# Replacements in an antibody Fv designed against BolA

The target was the cell division protein BolA from Gammaproteobacteria: MTQLNNEIIQQKLREKISDAAEIRVAFDGSKAHIIVVLEAFASMRRIQKQQLIYGALEAEIADGSIHAVTMETLTPEEWDKVKMFR

The starting design was an antibody Fv: VH: QVQLQQPGAEVVKPGASVRLSCKASGYIFTLYPMNWVKQRPGQGLEWIGNIFLADRITNHNEKFKSKATLTADTSSSTAYMQLSSLTSDDSAVYYCARGLDIPKNKEYWGQGTTLTVSS VL: DVQMTQSPASLSVSVGETVTITCRASENIKDLIAWYQQKQGKSPQLLVYAADILGAGVPSRFSGSGSGTQYSLKINSLQSEDFGSYYCQHLSDNSSTFGSGTKLEIK

Folding the sequences together gives this model.
């Protein structure tokens, strides 16, 4: 059984969102916090952004290897303004 | 809720070393760097450095590069700062601080550890 | 390293007055600046980040402004609870510098 980690989750997200400027993942073995920086978010509603990320991790959510996902979805412009204050 | 828990006080002798702790809770520990800040009595704030917990990269204010060593234990969600070769100039309050939660517009600081270097 | 020159070092002012505190950077810092309030014996509290964005719960009488090398924190209609020390902070990906601080005393 391959154990899920930050790098595996990041790779799955990158496969589905190949034009993301930035993908960051923090996974504690149960919960994942995901940051995606993507220009296309400028034209998306909140639910569309959520569905994009959930869709990339559909299998892991369904089989219970990820119990909860929280996310930050920003354009590169939004990210550049605030990223240094994290 | 996010908390950064620091011991209130430490008393140490000149020439010794001390390891200050900052125990984080309420968030995924590796998501944010941990910052350390010094404040001598009646003085301003000085940034000591930070540690990026996912890859253990550290950055230091040059003034503190040989004084402070930043480490962490991800299994206990605890950041550490070791101060070496202590002198009276090291007597200060030391804060740990986690950066901004952008969606909530909120930063988190520990309450500080008062270090007294005394013979 | 970026130097942050904060002024004034102290102020004594009356409730209801407007206060401006400034920080000048030794180079263009591209709005990478935060402002803090610190009450005696307490941890610093974030007021403003990214030059002009208010932190959570910060009263609207506080505002930040500036660009390039010169930045300001403004307190309109000063209240008695606003006394304390104020600091600017420049942040980059590998370093940070605080200004020297401004002690705000209420007459």
């Amino acid at each position: 059984m391959t154990q899920l980690n930050n790098e595996i989750i990041q790779q799955k997200l990158r496969e589905k969102i190949s034009d993301a400027a930035e993908i960051r993942v923090a996974f504690d073995g149960s919960k994942a916090h995901i940051i995606v920086v993507l220009e296309a978010f400028a034209s998306m509603r909140r639910i569309q952004k959520q569905q994009l990320i959930y869709g990339a991790l559909e299998a892991e959510i369904a089989d219970g290897s990820i119990h909860a996902v929280t996310m930050e979805t920003l354009t590169p412009e939004e990210w550049d303004k605030v990223k240094m204050f994290r | 809720q996010v908390q950064l828990q620091q011991p209130g006080a430490e008393v140490v002798k000149p020439g010794a070393s001390v390891r200050l702790s900052c125990k984080a809770s309420g968030y995924i520990f590796t998501l944010y760097p941990m910052n350390w800040v010094k404040q001598r009595p009646g003085q301003g704030l000085e940034w000591i450095g930070n540690i990026f917990l996912a890859d253990r990269i550290t950055n230091h204010n040059e003034k503190f590069k040989s004084k402070a060593t930043l480490t962490a234990d991800t299994s206990s969600s605890t950041a550490y700062m070791q101060l070496s070769s202590l002198t009276s100039d090291d007597s200060a309050v030391y804060y740990c601080a986690r950066g901004l939660d952008i969606p909530k517009n909120k930063e988190y600081w520990g309450q500080g550890t008062t270090l007294t270097v005394s013979s | 390293d970026v130097q942050m020159t904060q002024s004034p070092a102290s102020l004594s002012v009356s409730v209801g007055e407007t206060v401006t505190i400034t920080c000048r950077a030794s180079e263009n810092i591209k709005d990478l600046i935060a402002w803090y309030q610190q009450k005696q014996g307490k941890s610093p509290q974030l007021l403003v980040y990214a030059a002009d964005i208010l932190g959570a719960g910060v009263p609207s009488r506080f505002s930040g402004s500036g660009s390039g090398t010169q930045y300001s924190l403004k307190i309109n209609s000063l209240q008695s609870e606003d006394f304390g020390s104020y600091y600017c902070q420049h942040l980059s990906d590998n370093s940070s510098t605080f200004g020297s601080g401004t002690k705000l005393e209420i007459k």

All structures and binding effects here were computed, not measured. Numbering runs sequentially along each chain; binder residues are marked VH or VL, and unmarked residues belong to BolA.

The Fv spanned two surfaces. Its first VH loop lay against strand residues Ala26, Lys31, Ala32 and His33 and reached the terminal Arg86. VL and the third VH loop surrounded helical Phe85 and its neighbours, with VL Asp52 forming a salt bridge to Lys81. Each mutant was built from, and compared with, the best design so far, called the template.

## VH Leu31Trp + VH Tyr32Phe + VH Gly99Ser

VH Leu31 touched Ala26 and His33, VH Tyr32 met Arg86, and VH Gly99 grazed Phe85 and Arg86. These replacements were predicted to be highly detrimental to binding. No reliable complex emerged; added bulk at VH 31 or VH 99 may have crowded the interface.

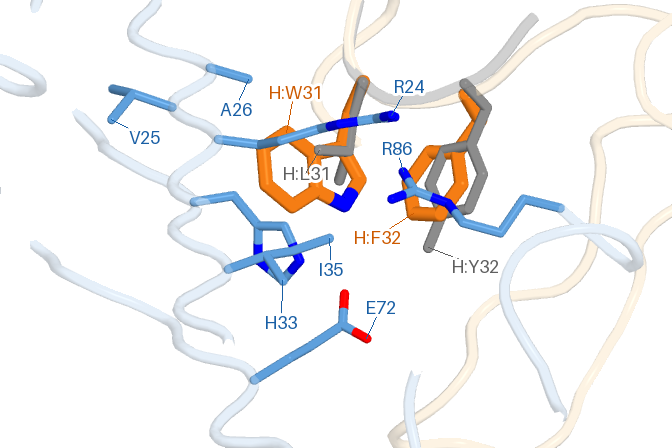
VH Leu31Trp + VH Tyr32Phe near Ala26, His33 and Arg86, with old side chains gray, new ones orange and target residues blue. Here and below, any dashes link polar atoms that lie close in one sampled model; the text follows the consensus of the predictions, so the two can differ.

## VH Tyr32Lys + VL Asp31Ser + VL Ala50Val

VH Tyr32 contacted Arg86, VL Asp31 skimmed Phe85, and VL Ala50 lay against Lys81 and Phe85. This combination sharply lowered predicted affinity. Its placement was uncertain, but lysine could have repelled Arg86, and valine could have crowded Phe85.

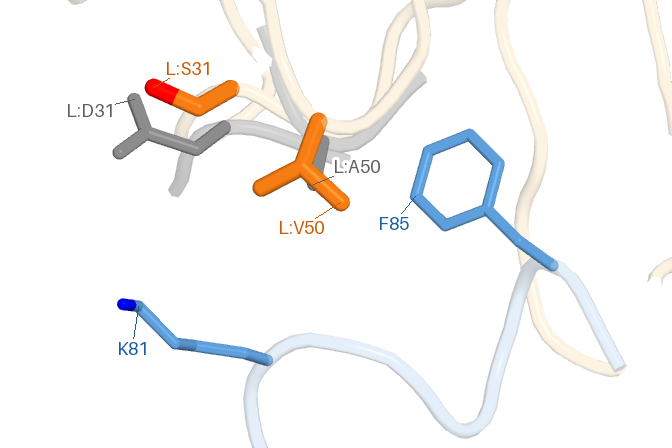
VL Ala50Val + VL Asp31Ser beside Lys81 and Phe85.

## VH Ile28Phe + VH Pro33Gln + VH Pro103Arg

VH Ile28 covered Ala26, Lys31 and Ala32, VH Pro33 brushed Arg86, and VH Pro103 met Glu72. Modelled binding worsened greatly. Yet VH Phe28 reached Phe27, Asp28 and His33, and VH Gln33 hydrogen-bonded to the backbone of Met84 and Arg86. Losing two prolines may have loosened the loops.

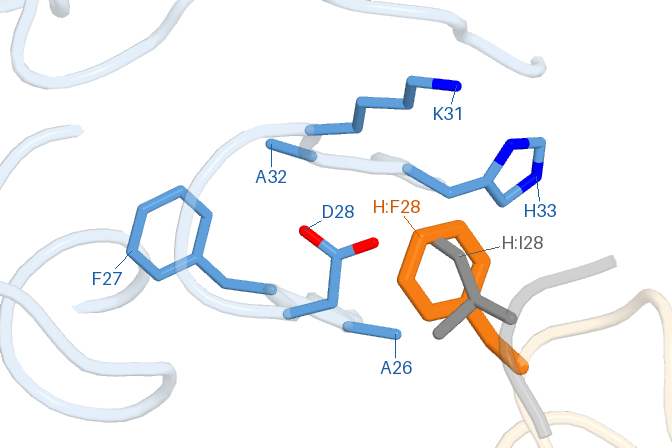
VH Ile28Phe near Ala26, Phe27, Asp28 and Lys31.

## VH Gly99Trp + VH Leu100Glu + VL Asp93Met

VH Gly99 bordered Phe85, VH Leu100 held it through packing and a backbone hydrogen bond, and VL Asp93 touched Met84. For predicted binding, the set was very harmful. No dependable pose remained; a bulky ring and a charge probably suited the nonpolar surroundings of Phe85 poorly.

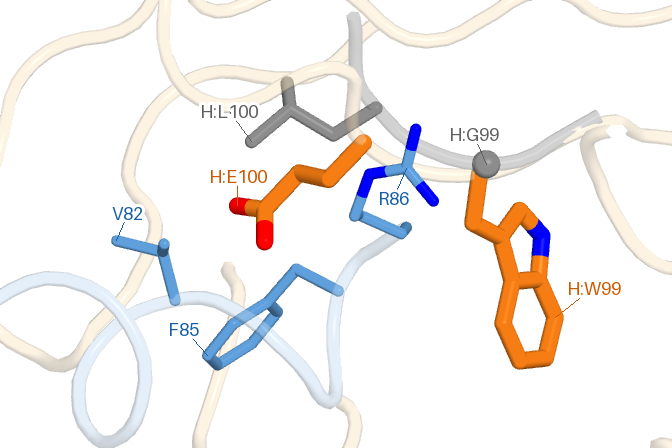
VH Leu100Glu + VH Gly99Trp, overlaid on the template's pose, near Val82, Phe85 and Arg86.

## VH Leu31His + VH Pro103Gln + VL Ile33Pro

VH Leu31 rested on Ala26 and His33, VH Pro103 met Glu72, and VL Ile33 scarcely reached Phe85. The mutant was a major predicted downgrade. It could not be placed reliably, perhaps because proline distorted the first VL loop.

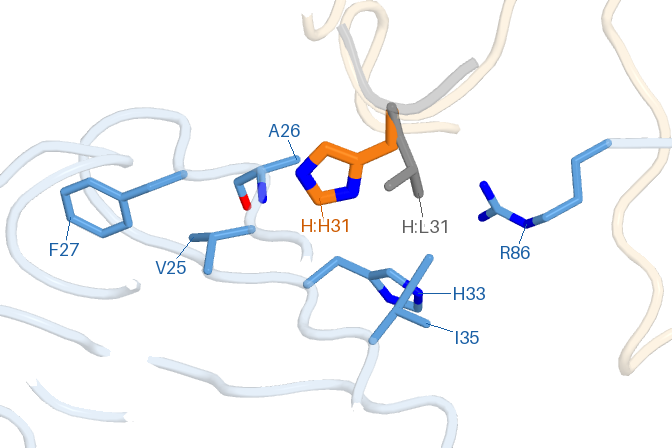
VH Leu31His, overlaid on the template's pose, near Ala26 and His33.

## VH Ile28Thr + VH Tyr32His + VH Pro103Glu

The original residues contacted the Ala26 patch, Arg86 and Glu72, respectively. Their replacement pushed computed binding downward. VH Thr28 retained only Ala26, while VH Glu103 lay against Glu72, suggesting both lost packing and charge repulsion.

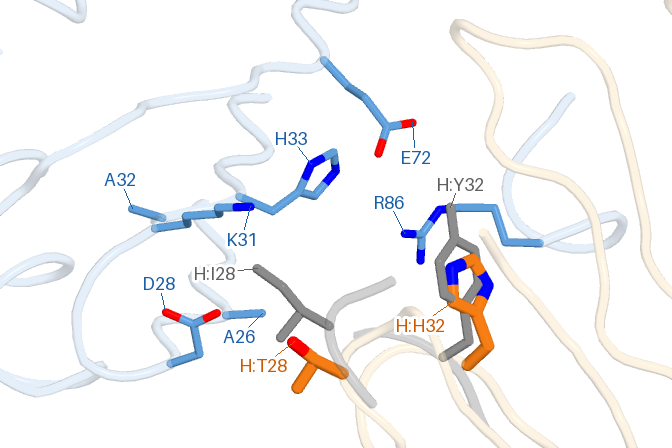
VH Ile28Thr + VH Tyr32His near Ala26, Lys31 and Arg86.

## VL Ala34Met + VL Tyr49Asn

Both original residues lined Phe85, and framework VL Tyr49 also touched Val82. The pair was predicted to be severely detrimental. No credible pose was found; enlarging one wall while making another small and polar plausibly spoiled the pocket.

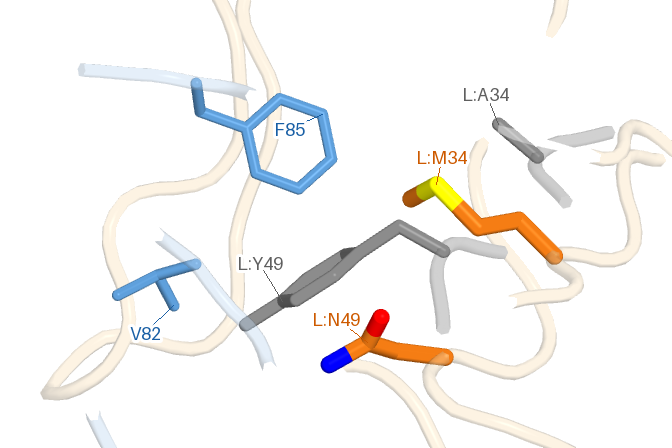
VL Tyr49Asn + VL Ala34Met beside Val82 and Phe85.

## VH Tyr32Phe + VH Leu100Lys + VL Ile33Val

VH Tyr32 met Arg86, VH Leu100 gripped Phe85, and VL Ile33 lay at that ring's edge. These changes greatly lowered expected affinity. VH Lys100 preserved the backbone hydrogen bond, but VL Ala34 lost contact with Phe85. As with glutamate, a charge at VH 100 may have been costly.

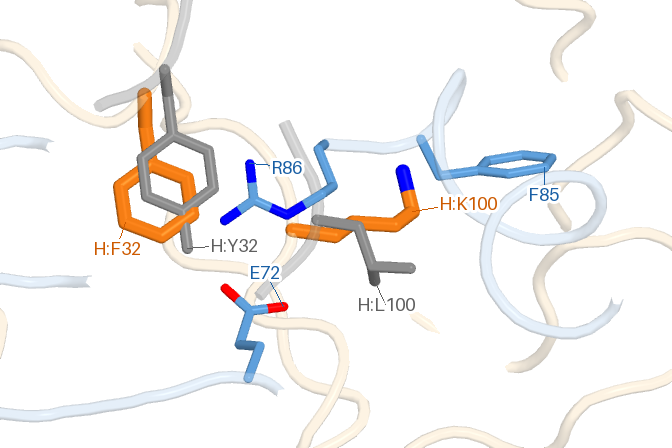
VH Leu100Lys + VH Tyr32Phe near Phe85 and Arg86.

## VH Leu31Tyr + VH Pro103Thr + VL Leu32Gly

VH Leu31 touched Ala26 and His33, VH Pro103 met Glu72, and VL Leu32 covered Met84 and Phe85. Predicted binding worsened. VH Tyr31 added hydrogen bonds to Glu72 and Arg86, but VL Gly32 left Met84 and only grazed Phe85, a loss that may have outweighed them.

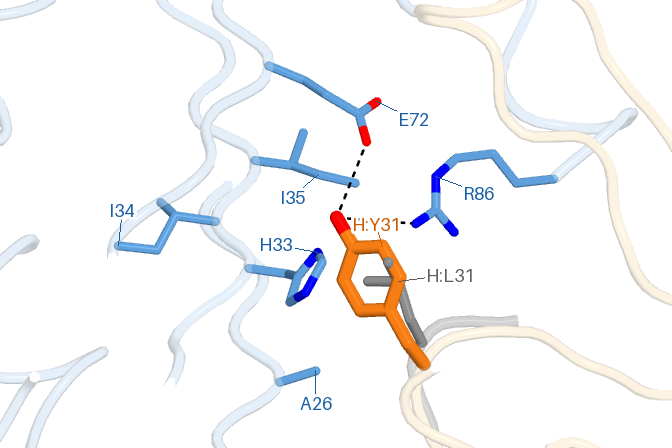
VH Leu31Tyr near His33, Glu72 and Arg86.

## VL Leu32Tyr + VL Asp93Glu

Both original residues touched Met84, and VL Leu32 also met Phe85. For modelled binding, the pair was beneficial, and the mutant became the template. Those contacts survived, while VL Tyr32 added a hydrogen bond to the Asp80 backbone. Tyrosine offers both a packing surface and a hydroxyl, a likely advantage here, although VL Glu93 may also have contributed.

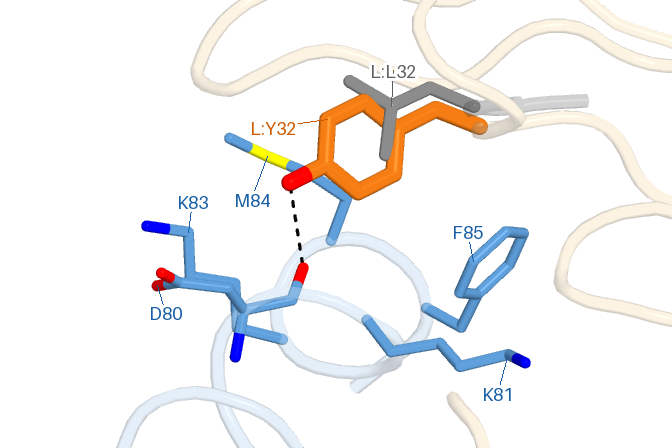
VL Leu32Tyr beside Asp80, Met84 and Phe85.

## VH Leu31Phe + VL Tyr32Asp + VL Ile33Phe

VH Leu31 lay on Ala26 and His33, VL Tyr32 engaged Asp80, Met84 and Phe85, and VL Ile33 skimmed Phe85. This was a predicted downgrade. VH Phe31 spread onto Arg24, Val25, Ile35 and Arg86, but VL Asp32 kept only Met84, probably weakening the hold on the helix.

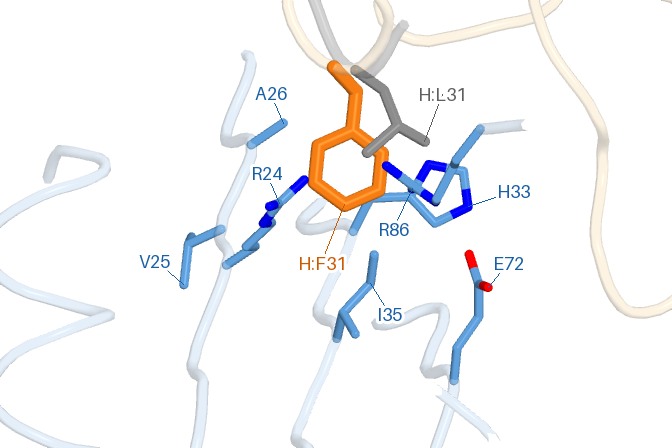
VH Leu31Phe near Arg24, Ala26, His33 and Ile35.

## VL Tyr49Met + VL Ala50Phe + VL Glu93Phe

VL Tyr49 and VL Ala50 flanked Phe85, the latter also touching Lys81, while VL Glu93 met Met84. The replacements drove computed binding steeply downward. The pose was unresolved; like valine, phenylalanine may have been too large for VL 50.

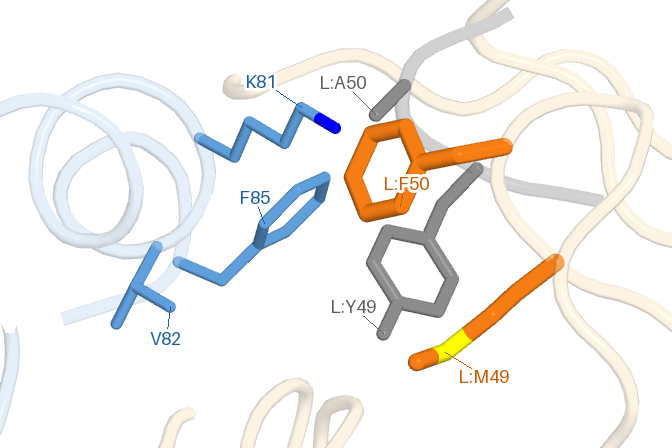
VL Ala50Phe + VL Tyr49Met near Lys81, Val82 and Phe85.

## VH Leu31Ala + VH Tyr32Phe + VH Pro103Met

VH Leu31 contacted Ala26 and His33, VH Tyr32 met Arg86, and VH Pro103 met Glu72. The combination was predicted to be beneficial and became the template. VH Ala31 made a backbone hydrogen bond to Arg86, VH Phe32 and VH Ile28 gained His33, and VH Met103 kept Glu72. Alanine perhaps let the loop settle closer, although VH Asp101 now approached the like-charged Glu72. VH Tyr32Phe had also appeared in two poorer mutants, so its own effect remained unclear.

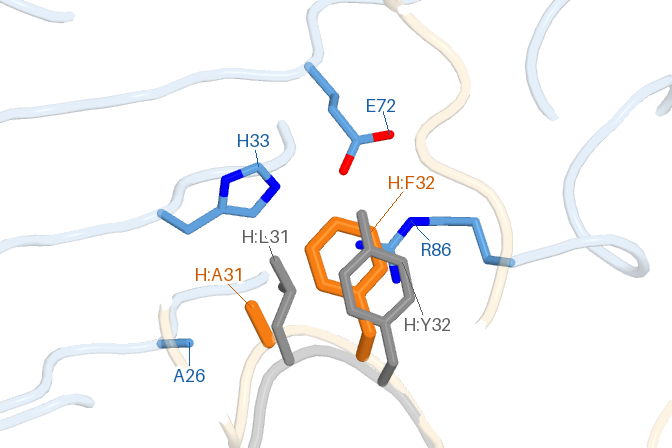
VH Leu31Ala + VH Tyr32Phe beside His33 and Arg86.

## VH Thr30Tyr + VL Tyr49Thr + VL Ile53Val

VH Thr30 brushed Ala26, VL Tyr49 covered Val82 and Phe85, and VL Ile53 touched Lys81. This set lowered predicted affinity substantially. VH Tyr30 hydrogen-bonded to the Phe27 backbone, but VL Thr49 lost Val82, VL Val53 hardly reached Lys81, and VH Ile102 lost a backbone hydrogen bond to Glu72. The gain on the strand apparently could not offset these losses.

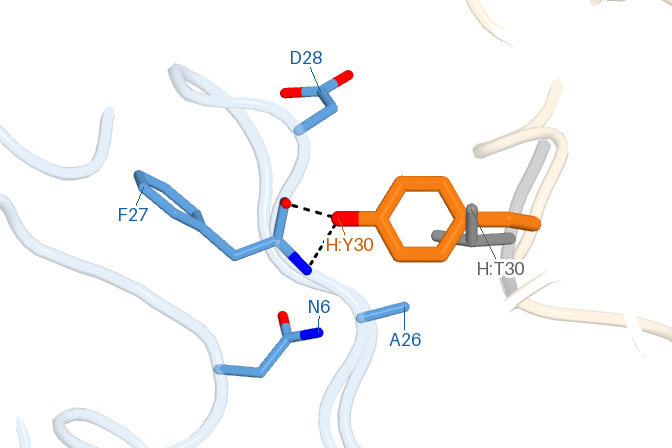
VH Thr30Tyr near Ala26, Phe27 and Asp28.

## VH Ile28Val + VL Ile53Leu + VL Leu91Val

VH Ile28 touched Ala26, Lys31, Ala32 and His33, VL Ile53 met Lys81, and VL Leu91 met Phe85. Modelled binding improved, and all three replacements entered the template. VH Val28 gave up Ala32, VL Leu53 kept Lys81, and VL Val91 added Met84. These conservative changes may have refined the fit, though none was tested alone.

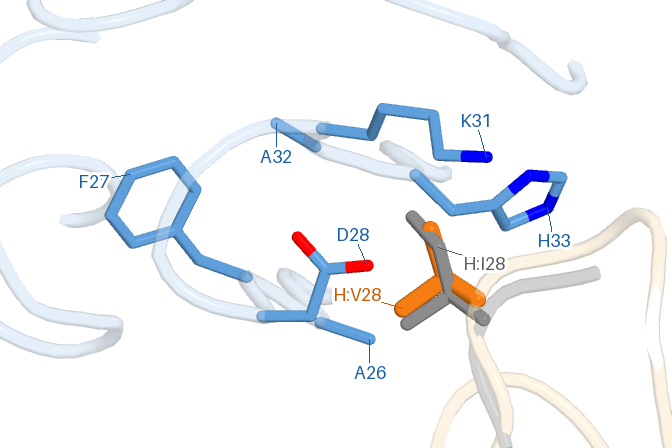
VH Ile28Val near Ala26, Lys31 and His33.

## VH Ala31Pro + VH Asp101Tyr

VH Ala31 touched His33 and hydrogen-bonded to Arg86, while VH Asp101 sat near Glu72. For expected binding, the pair was very harmful. VH Pro31 kept its predecessor's contacts and added Ala26; VH Tyr101 removed the like charge and hydrogen-bonded to the Met71 backbone. The contacts did not explain the decline.

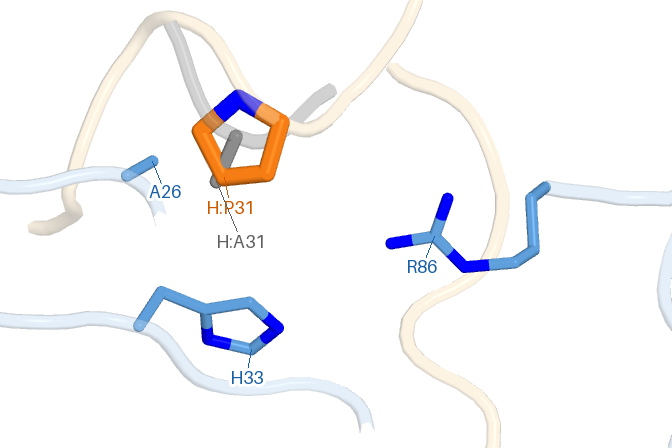
VH Ala31Pro beside Ala26, His33 and Arg86.

## VH Val28Arg + VH Phe32Tyr + VL Tyr32Trp

VH Val28 lay on Ala26, Lys31 and His33, VH Phe32 on His33 and Arg86, and VL Tyr32 on Asp80, Met84 and Phe85. The mutant was a large predicted downgrade. VH Arg28 formed a salt bridge with Asp28 but left Ala26, and VH Tyr32 lost His33. The hydrogen bonds from VL 32 to Asp80 and from VH Ile102 to Glu72 also vanished, probably outweighing the salt bridge.

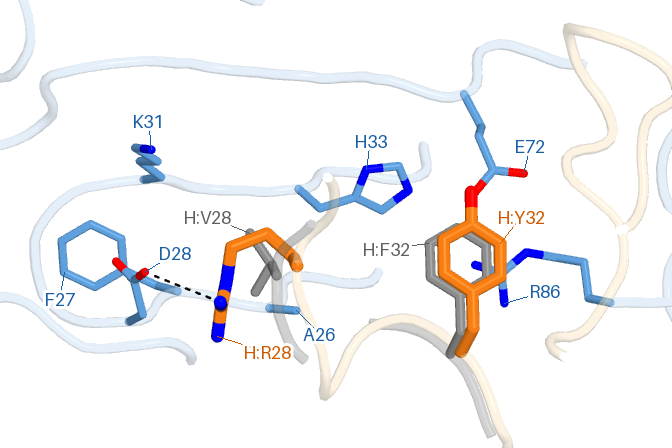
VH Val28Arg + VH Phe32Tyr near Asp28, His33 and Arg86.

## The resulting design

The best design carried VH Ile28Val + VH Leu31Ala + VH Tyr32Phe + VH Pro103Met and VL Leu32Tyr + VL Ile53Leu + VL Leu91Val + VL Asp93Glu. It was predicted to bind far better than the starting Fv, with a confidently modelled interface.

Its sequences were: VH: QVQLQQPGAEVVKPGASVRLSCKASGYVFTAFPMNWVKQRPGQGLEWIGNIFLADRITNHNEKFKSKATLTADTSSSTAYMQLSSLTSDDSAVYYCARGLDIMKNKEYWGQGTTLTVSS VL: DVQMTQSPASLSVSVGETVTITCRASENIKDYIAWYQQKQGKSPQLLVYAADLLGAGVPSRFSGSGSGTQYSLKINSLQSEDFGSYYCQHVSENSSTFGSGTKLEIK

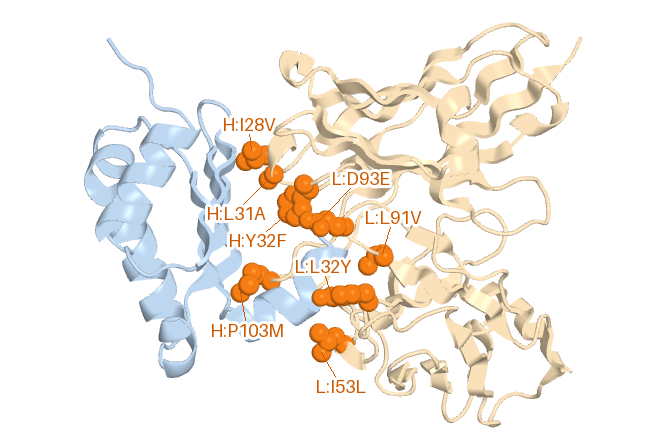
The final complex, with BolA pale blue, the Fv pale orange and side chains differing from the start as orange spheres.

## What BolA wants from a binder

The predictions favored a snug, largely nonpolar pocket for Phe85, built from VH Leu100, aromatic VL Tyr49, small VL Ala34 and VL Ala50, and VL Val91. At its rim, VL Tyr32 combined packing with a hydrogen bond to Asp80, VL Glu93 met Met84, and VL Asp52 and VL Leu53 engaged Lys81. VH Ile102 contributed nonpolar contact with Leu74, Trp79 and Val82, and VH Met103 lay against Glu72.

Toward the strands and Arg86, the predictions favored compact, nonpolar VH Val28, small VH Ala31 and aromatic VH Phe32. They disfavored mutants with rings at VH 31, charge at VH 100, extra bulk at VH 99, VL 34 or VL 50, or loss of either VL tyrosine at the interface. Because replacements always came in groups, these preferences remain inferences, but new contacts repeatedly failed to raise predicted binding when the hold on the helix was weakened.